Substitutions in an antibody Fv against an Actinomycetes transcriptional regulator

The target is a transcriptional regulator from Actinomycetes: MNTTLTARCARSEGWWAVEVPEVPGLFTQARRLDQVPEAVVDAASLLTGRSRAELEGAVVQVLEES

The starting Fv has a heavy chain (HC) and a light chain (LC), each numbered sequentially: VH: EVQLVESGGGVVQPGGSLRLSCVASGFTIRDYFMNWVRQAPGKGLEWVAFVFIVLDNIYYAESVRGRFTISRDDSKNTVFLQMDSLRPEDTAIYYCAKGPGFPRPFFAMNSLEHWGQGTLVTVSS VL: QSALTQPASVSGSPGQSITISCTGTSSDVRGSQFASWYRQHPGEAPKAIIFDVSTLASGISNRFSGSKFGNTASLTISGLQAEDEADYYCAAFDENSEVLFGGGTKVTVL

A model of the two together, with the target as the first chain:
């Protein structure tokens, strides 16, 4: 997969809310920013039906919003 | 207890404007996707818009894009729908609905957990 | 026309089970694996029944159950009762992150 996934992250109530615009409907969450890439791959696998292995090549670019 | 109370409906002529309000209690709207859904008389449900404040996400159905604006006032725990350039086909009961929020594993944006009683908008001459 | 197809009506006798289908196309309905269901009695607001295909909403009887096969989600009502007479809507979302509702199914208890 030659796709860059953009994880737009914002802090609220002890969590990071995450949106990935490249995958419609992908909204997820993580406790820490370093957990965001895994949360994104997991949610993308659910939404697209692709395996985690098919998604391992994806670059997750984490963008922190304020 | 979660409650959503819509207001601001009424009768207007085509081309007119209305502003709907949805006052929430029992939860903080900031943490949830907040939705407007409408139902024309004798018809089914049609999603109109949602807002998720934390990520500043705002989405509109194509049928209302450019004419309707969803917004909120966190200090009043209230969501608004500004409806401009109203048409007869906008005649409907407008419901406010609470969508997914924090903390939450992963739930789809079509998970509308709580609904208000609705407010009637009639667009006619 | 709705991107989610439901039968216009379904009927059953008290105590029986009925099933309502909700079918989307693979290209237009990404969220069929997250289907949700809503019940609406006449003159009332919709009430959530099922989330994420099979998860019961708070306060909903376990006579309601949900399932999925391919692009079709199903809502089953077992032990049909008079108060189950209502309109039922399925919901999903599309490739543009827009929420979609089915056209609705009128359930009649005979």
């Amino acid at each position: 997969m030659n796709t860059t996934l953009t994880a737009r992250c914002a802090r609220s109530e002890g969590w990071w809310a995450v949106e990935v615009p490249e995958v419609p409907g992908l909204f997820t969450q993580a406790r820490r920013l370093d957990q965001v890439p895994e949360a994104v791959v997991d949610a993308a696998s659910l939404l697209t039906g692709r395996s985690r292995a098919e998604l391992e090549g994806a670059v997750v670019q984490v963008l922190e919003e304020s | 207890e979660v409650q959503l109370v819509e207001s601001g409906g009424g009768v207007v002529q085509p081309g007119g404007s209305l502003r709907l309000s949805c006052v929430a209690s029992g939860f903080t709207i900031r943490d949830y996707f907040m939705n407007w859904v409408r139902q024309a008389p004798g018809k089914g449900l049609e999603w109109v818009a949602f807002v998720f404040i934390v990520l500043d996400n705002i989405y509109y159905a194509e049928s209302v894009r450019g004419r309707f604006t969803i917004s909120r006032d966190d200090s009043k725990n209230t969501v608004f729908l500004q409806m401009d350039s109203l048409r007869p086909e906008d005649t409907a009961i407008y419901y406010c609905a609470k969508g997914p929020g924090f903390p939450r594993p992963f739930f789809a944006m079509n998970s509308l957990e709580h609904w208000g009683q609705g407010t009637l908008v009639t667009v006619s001459s | 026309q709705s991107a989610l197809t439901q039968p216009a009506s379904v009927s059953g006798s008290p105590g029986q089970s009925i099933t309502i289908s909700c079918t989307g196309t693979s290209s237009d309905v990404r969220g069929s694996q997250f289907a949700s269901w809503y019940r609406q009695h006449p003159g009332e607001a919709p009430k959530a029944i099922i989330f994420d295909v099979s998860t019961l909403a708070s306060g909903i009887s376990n006579r309601f159950s949900g399932s999925k096969f391919g692009n079709t989600a199903s809502l089953t009502i077992s032990g049909l009762q008079a108060e189950d007479e209502a309109d039922y809507y399925c919901a999903a979302f599309d490739e543009n992150s827009e929420v979609l509702f089915g056209g609705g199914t009128k359930v009649t208890v005979l």

All structures and binding effects described here are computed, and none has been measured.

The first mutant carries HC p.Phe107Lys and LC p.Phe34Leu. Its complex with the target is predicted to be about as tight as that of the starting Fv, which remains the parent sequence. In the parent, HC Phe107 makes no lasting contact with the target, while LC Phe34 rests against the helical target residues Leu46 and Leu47. The mutant cannot be placed reliably on the target, so it is unclear whether leucine preserves this hydrophobic contact.

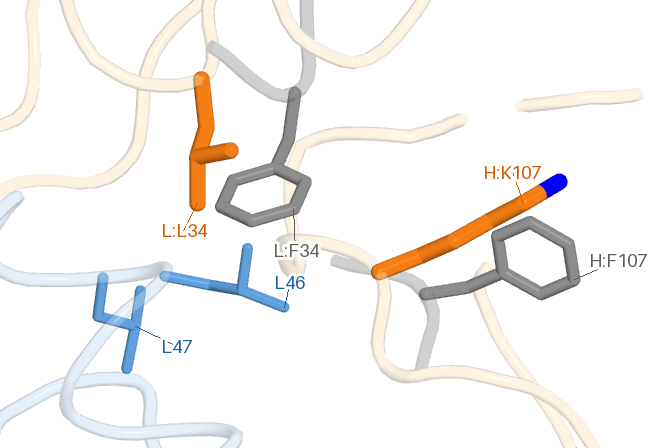
LC p.Phe34Leu and HC p.Phe107Lys are shown with target Leu46 and Leu47, with old side chains in gray, new ones in orange and target residues in blue. Dashes in these pictures mark polar contacts in a single prediction; the text counts only contacts that most of the models share.

The mutant with HC p.Asp31Asn, HC p.Asn57Thr, HC p.Phe107Lys and LC p.Glu95Leu, set against the parent sequence, is a far stronger predicted binder. HC Asp31 hydrogen-bonds to target Ser12 but holds a negative charge near target Glu13. Asparagine has a similar shape without the charge, and it bonds to both residues. HC Thr57 retains the hydrogen bond to target Glu19 and the contact with target Phe27, while also packing against that glutamate and bonding to target Arg8.

HC Lys107 makes no lasting contact, and LC position 95 only grazes target Pro24 before and after. Relief of repulsion and added hydrogen bonding are therefore plausible causes, although no substitution is tested alone. All four are carried forward as the new parent sequence.

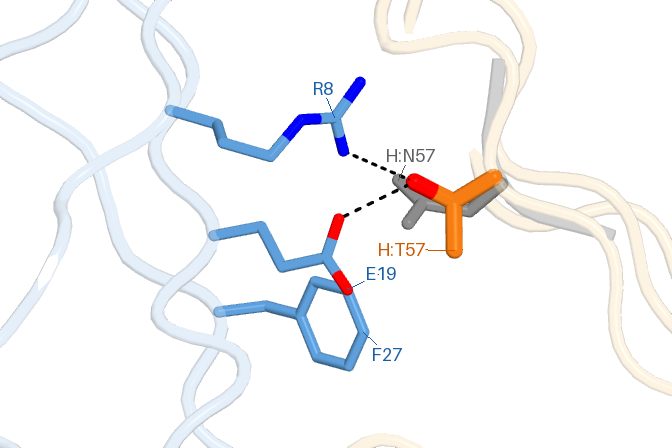
HC p.Asn57Thr is shown with target Arg8, Glu19 and Phe27.

For HC p.Pro103Glu with HC p.Arg104His, the predicted outcome is a loss of affinity. HC Pro103 lies against target Trp15, whereas glutamate gives up that contact and brings a like charge close to target Glu13. HC His104 keeps the backbone hydrogen bond that arginine makes to target Gln29. The contacts suggest that the glutamate is the more costly change, and neither substitution is kept.

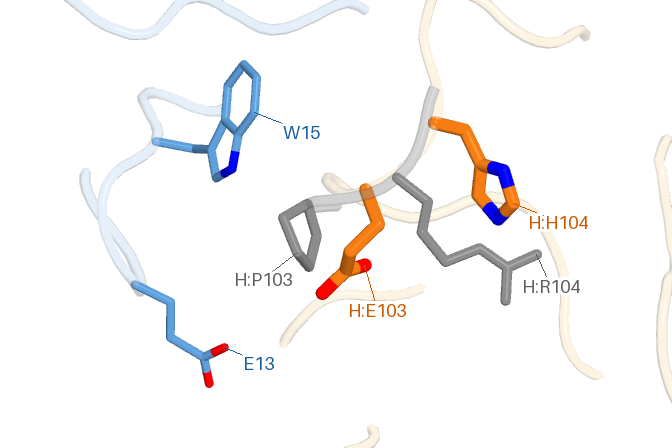
HC p.Pro103Glu and HC p.Arg104His are shown with target Glu13 and Trp15.

With the parent sequence as the baseline, combining HC p.Phe33Leu and HC p.Val54Gly lowers predicted affinity. HC Leu33 still reaches target Phe27, but glycine has no side chain to replace the packing of HC Val54 against target Ala10 and Ala17. The neighboring HC Leu55 also loses its backbone hydrogen bond to target Arg8, perhaps because glycine loosens the loop. The parent sequence is retained.

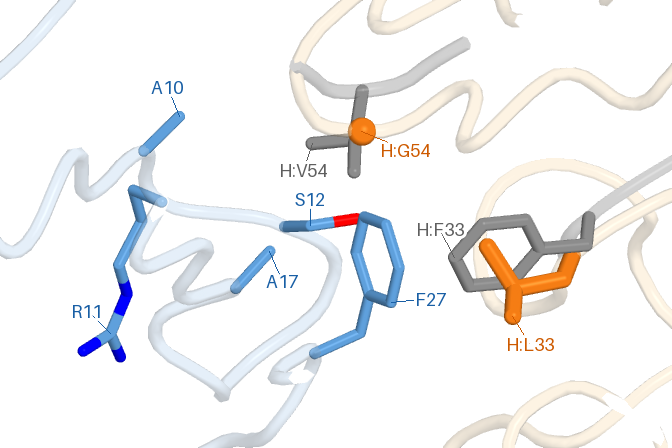
HC p.Val54Gly and HC p.Phe33Leu are shown with target Ala10, Ser12, Ala17 and Phe27.

Adding HC p.Arg30Phe, HC p.Tyr59Phe, HC p.Phe102Asp and LC p.Phe34Glu is expected to make binding much weaker. In the parent, HC Arg30 and HC Tyr59 only brush the target, but HC Phe102 covers target Ser12, Trp15 and Ala17, and LC Phe34 meets target Leu46 and Leu47. Placing carboxylates on these largely nonpolar patches is probably costly, though there is no dependable model of the complex to confirm it. The mutant is discarded.

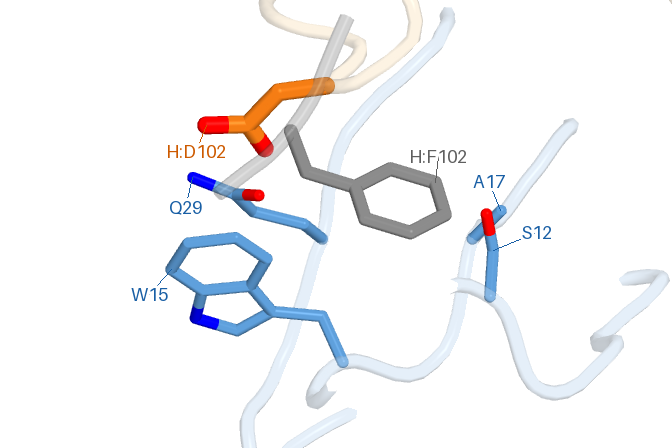
HC p.Phe102Asp is shown with target Ser12, Trp15, Ala17 and Gln29.

Modelling HC p.Thr28Leu, HC p.Phe52Trp, LC p.Phe34Pro and LC p.Phe93Met together suggests far poorer binding. HC Thr28 is peripheral, but HC Phe52 sits against target Ala17 and Phe27, and both LC phenylalanines contact target Leu47. Tryptophan may crowd its site and proline may distort its loop, but the mutant's position on the target is too uncertain to tell. None of these changes is kept.

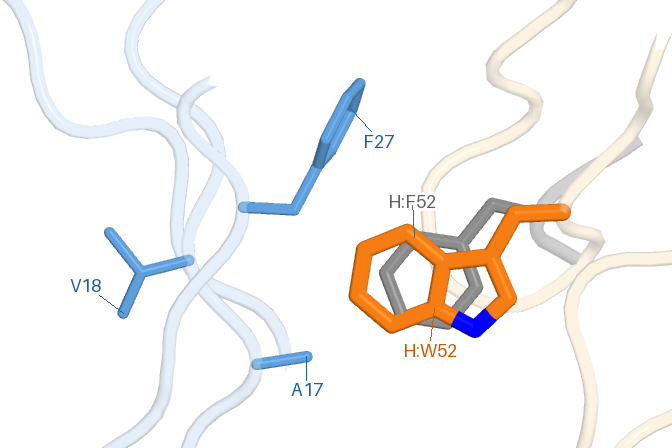
HC p.Phe52Trp is shown with target Ala17, Val18 and Phe27.

The complex bearing HC p.Asn31Asp, HC p.Phe52Thr, HC p.Leu55Pro and HC p.Thr57Ile is predicted to be far looser than that of the parent sequence. HC Leu55 spans two target strands, touching Arg8 to Ala10 and Ala17 to Glu19, and makes a backbone hydrogen bond to target Arg8. Proline, which is compact and lacks an amide hydrogen, loses all of this.

HC Ile57 lacks the hydroxyl of threonine and loses its hydrogen bonds, while HC Asp31 restores the like charge near target Glu13. HC Thr52 gains a bond to target Glu19 but forfeits the packing of the aromatic ring. Any of these losses may contribute, and the parent sequence stands.

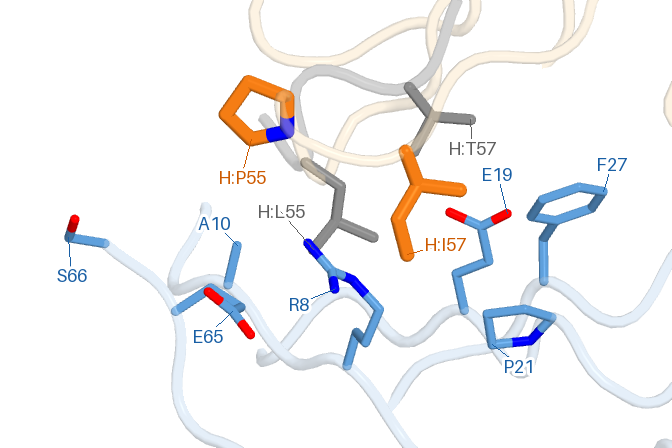
HC p.Leu55Pro and HC p.Thr57Ile are shown with target Arg8, Ala10, Glu19, Phe27 and Ser66.

The mutant with HC p.Leu55Ile, HC p.Tyr59Thr, LC p.Phe34Tyr and LC p.Phe93Tyr is a far weaker predicted binder than the parent sequence. Isoleucine branches closer to the backbone than leucine and may fit the target strands less well, and the new tyrosines add hydroxyls to rings that contact target Leu47. Without a reliable structure of the complex, both explanations are tentative. The mutant is set aside.

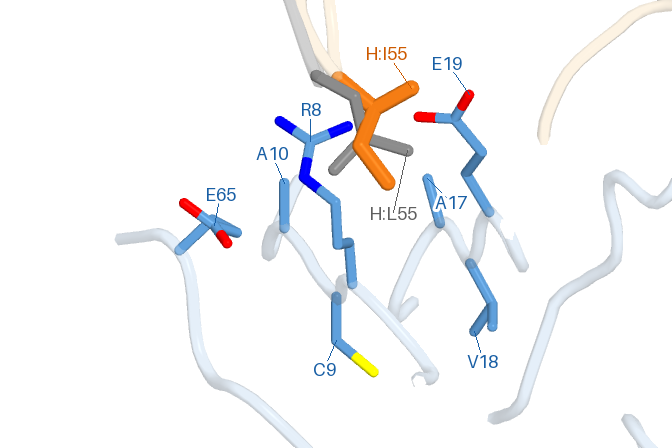
HC p.Leu55Ile is shown with target Arg8 to Ala10 and Ala17 to Glu19.

For HC p.Phe102Leu with LC p.Ser97Gly, the predicted outcome is a gain of affinity. HC Leu102 keeps the contacts with target Ser12, Trp15 and Ala17 and extends them to target Glu13 and Gln29. LC Gly97 gives up the serine's hydrogen bond to the backbone of target Gly25, but HC Tyr59 now bonds to that backbone, and HC Phe50 meets target Phe27. The gain may reflect the fit of the leucine, room made by the glycine, or both. This mutant becomes the parent sequence.

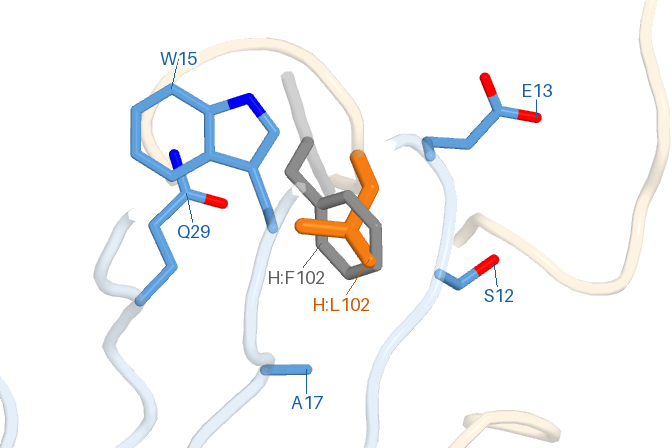
HC p.Phe102Leu is shown with target Ser12, Glu13, Trp15, Ala17 and Gln29.

Relative to the new parent sequence, pairing HC p.Tyr59Arg with LC p.Asn96Leu lowers predicted affinity. HC Arg59 forms a salt bridge with target Glu19 and bonds to the backbone of target Pro24, a residue that LC Leu96 also packs against. However, the tyrosine's bond to target Gly25 and its contact with target Phe27 disappear, as do some LC contacts with target Pro24, Leu46 and Leu47. The new interactions apparently do not repay these losses, and the pair is dropped.

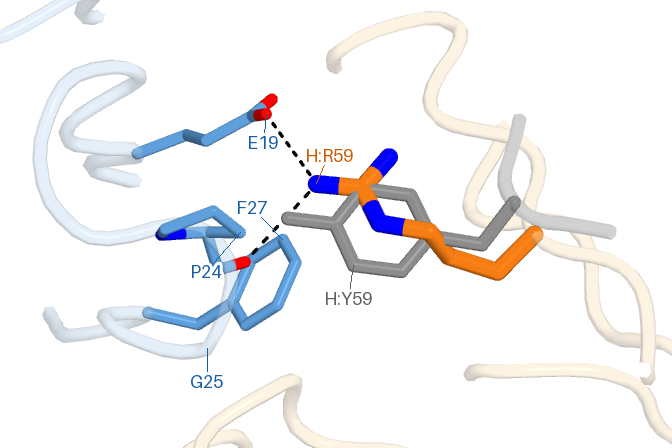
HC p.Tyr59Arg is shown with target Glu19, Pro24, Gly25 and Phe27.

Introducing HC p.Phe33Tyr and LC p.Arg30Leu is expected to weaken binding greatly. HC Tyr33 stays against target Phe27 and adds a hydrogen bond to target Glu19, yet HC Phe50 and HC Thr57 lose contact with target Phe27, and HC Tyr59 loses its bond to target Gly25. LC Leu30 cannot replace the arginine's bond to the backbone of target Pro24. The added hydroxyl may unsettle its neighbors, but its effect cannot be separated from that of the LC change. The parent sequence is unchanged.

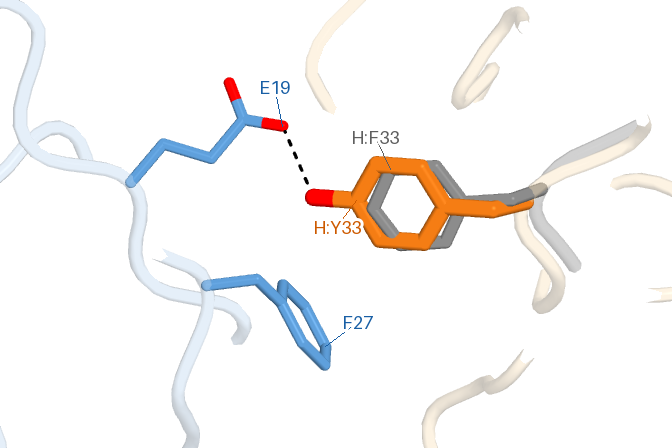
HC p.Phe33Tyr is shown with target Glu19 and Phe27.

Modelling HC p.Val54Ile, HC p.Tyr59Ile, HC p.Pro103Ser and HC p.Phe106Ser points to much poorer binding. HC Ile54 touches target Ala10 and Ser12 just as valine does, so the cause probably lies elsewhere. HC Ile59 no longer engages the target, HC Ser103 loses the proline's contacts with target Glu13 and Trp15, and HC Ser106 loses the ring's contacts with target Phe27 and Thr28. Both small, polar serines merely skim target Gln29. The mutant is not carried forward.

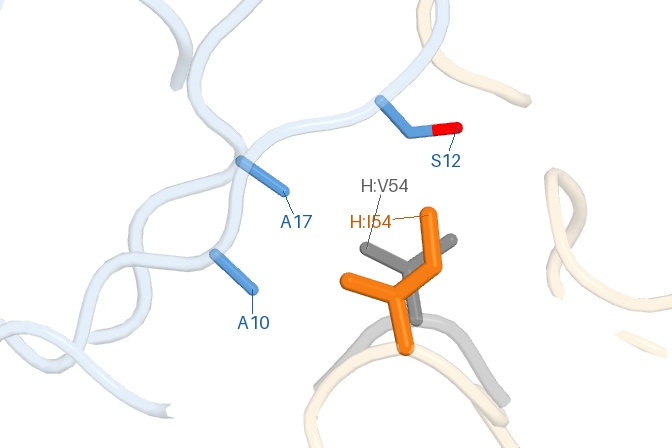
HC p.Val54Ile is shown with target Ala10, Ser12 and Ala17.

With HC p.Asn31Tyr and HC p.Leu55Val, the complex is predicted to be far looser than with the parent sequence. A bulky tyrosine may not reproduce the asparagine's hydrogen bonds to target Ser12 and Glu13, and valine may be too short to span the target strands. No trustworthy binding geometry emerges to distinguish these possibilities, and neither change is retained.

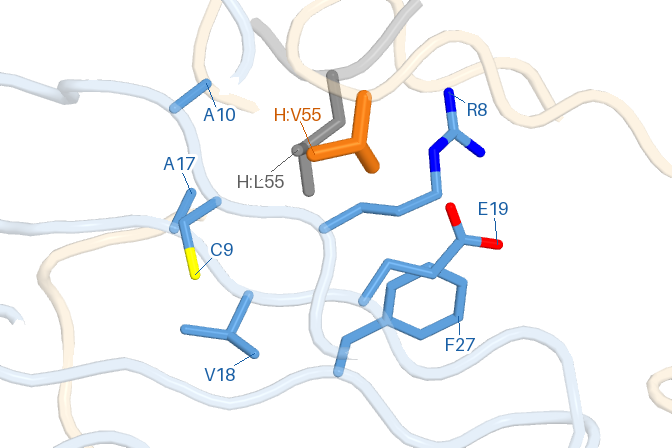
HC p.Leu55Val is shown with target Arg8 to Ala10, Ala17 to Glu19 and Phe27.

The mutant with HC p.Arg104His and HC p.Phe106Val, set against the parent sequence, is a stronger predicted binder. In this parent HC Arg104 hardly reaches target Gln29, whereas histidine makes backbone and side-chain hydrogen bonds with it and lies against target Phe27. HC Val106 exchanges the phenylalanine's contacts at target Phe27 and Thr28 for the helical target residues Ala43 and Leu47, although LC contacts with target Pro24 and Leu46 are lost.

The two changes may be complementary, with histidine taking over at target Phe27 as valine turns to the helix. The same histidine accompanies a predicted loss when paired with HC Glu103, so it does not ensure a gain. Both substitutions enter the parent sequence.

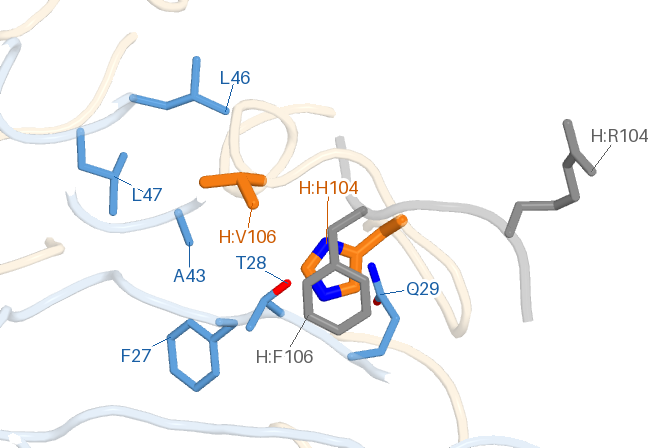
HC p.Phe106Val and HC p.Arg104His are shown with target Phe27, Thr28, Gln29, Ala43 and Leu47, with the old binder laid onto the new pose.

For HC p.Arg30Tyr, HC p.Phe50Ile, HC p.Leu55Arg and HC p.Tyr59Ile, the predicted outcome is a large loss of affinity. The substitutions at HC positions 50 and 59 remove rings that contact target Phe27, and HC Arg55 puts a positive charge where leucine lies against target Arg8 and nearby nonpolar residues. These likely costs are inferred from the parent alone, because the mutant has no well-defined placement. It is discarded.

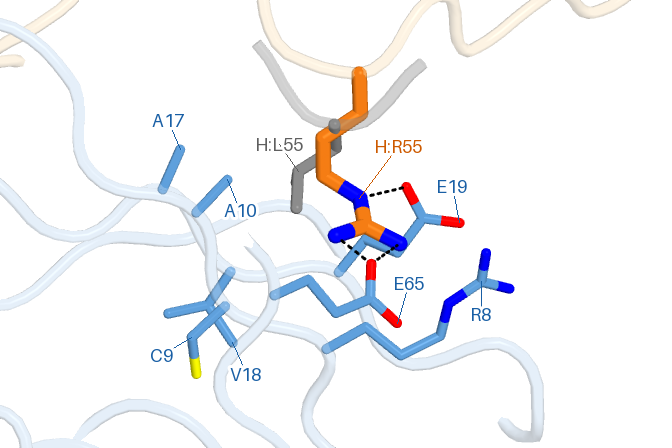
HC p.Leu55Arg is shown with target Arg8 to Ala10 and Ala17 to Glu19.

With the parent sequence as the baseline, the combination of HC p.Phe33Asn, HC p.Phe52Val, HC p.Thr57Asp and HC p.Tyr59Thr sharply lowers predicted affinity. All the replaced residues contact target Phe27, and none of their replacements does. The Fv adopts a different pose, with HC Asp57 against target Trp15 and HC Thr59 bonded to target Arg31, which suggests that the cluster around target Phe27 helps to orient it. The parent sequence is retained.

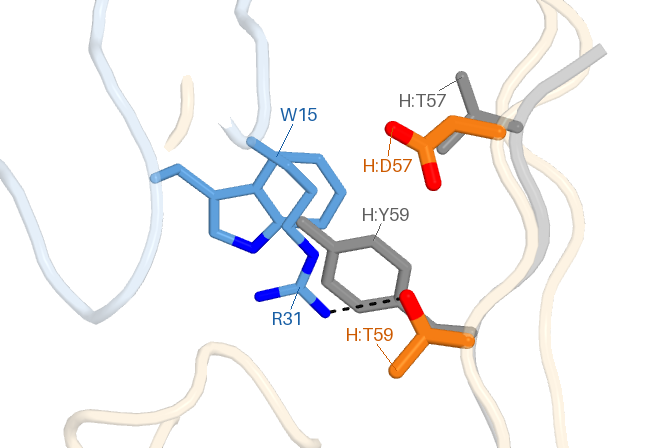
HC p.Thr57Asp and HC p.Tyr59Thr are shown with target Trp15 and Arg31, with the old binder laid onto the new pose.

The best design overall thus carries p.Asp31Asn, p.Asn57Thr, p.Phe102Leu, p.Arg104His, p.Phe106Val and p.Phe107Lys in the HC, with p.Glu95Leu and p.Ser97Gly in the LC. It is predicted to bind far better than the starting Fv, and its interface is modelled with confidence.

Its sequence is: VH: EVQLVESGGGVVQPGGSLRLSCVASGFTIRNYFMNWVRQAPGKGLEWVAFVFIVLDTIYYAESVRGRFTISRDDSKNTVFLQMDSLRPEDTAIYYCAKGPGLPHPVKAMNSLEHWGQGTLVTVSS VL: QSALTQPASVSGSPGQSITISCTGTSSDVRGSQFASWYRQHPGEAPKAIIFDVSTLASGISNRFSGSKFGNTASLTISGLQAEDEADYYCAAFDLNGEVLFGGGTKVTVL

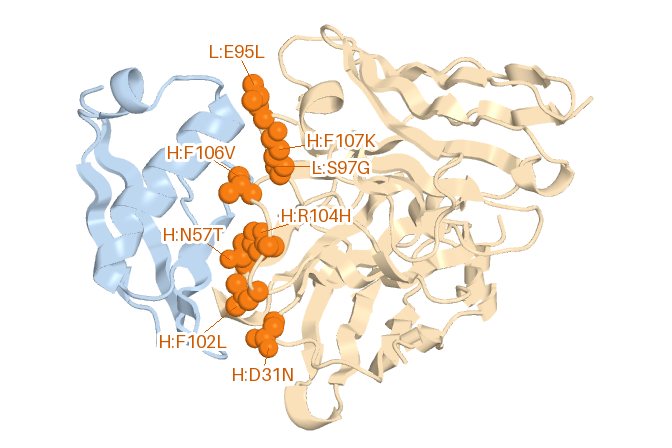
The whole final complex is shown with the target in pale blue, the binder in pale orange and the side chains that differ from the start as orange spheres.

Against this target, the predictions favor a largely aromatic cluster around target Phe27, formed by HC Phe33, Phe50, Phe52, Tyr59 and His104, with the tyrosine also bonding to target Gly25 and the histidine to target Gln29. On the target strands they favor aliphatic side chains at HC Val54, Leu55 and Leu102, and the small hydroxyl-bearing HC Thr57 beside target Arg8 and Glu19. A neutral amide at HC position 31 suits target Ser12 and Glu13, and HC Pro103 suits target Trp15. Hydrophobic residues at HC Val106, LC Phe34 and LC Phe93 cover the helix at target Leu47.

The predictions disfavor acidic residues near target Glu13, charged or small polar residues on the hydrophobic patches, and new polar bonds gained at the expense of packing around target Phe27. Every mutant that replaces HC Leu55 has far weaker predicted binding, even with isoleucine or valine. Because each mutant combines substitutions, these preferences are better supported as a pattern than at any single position.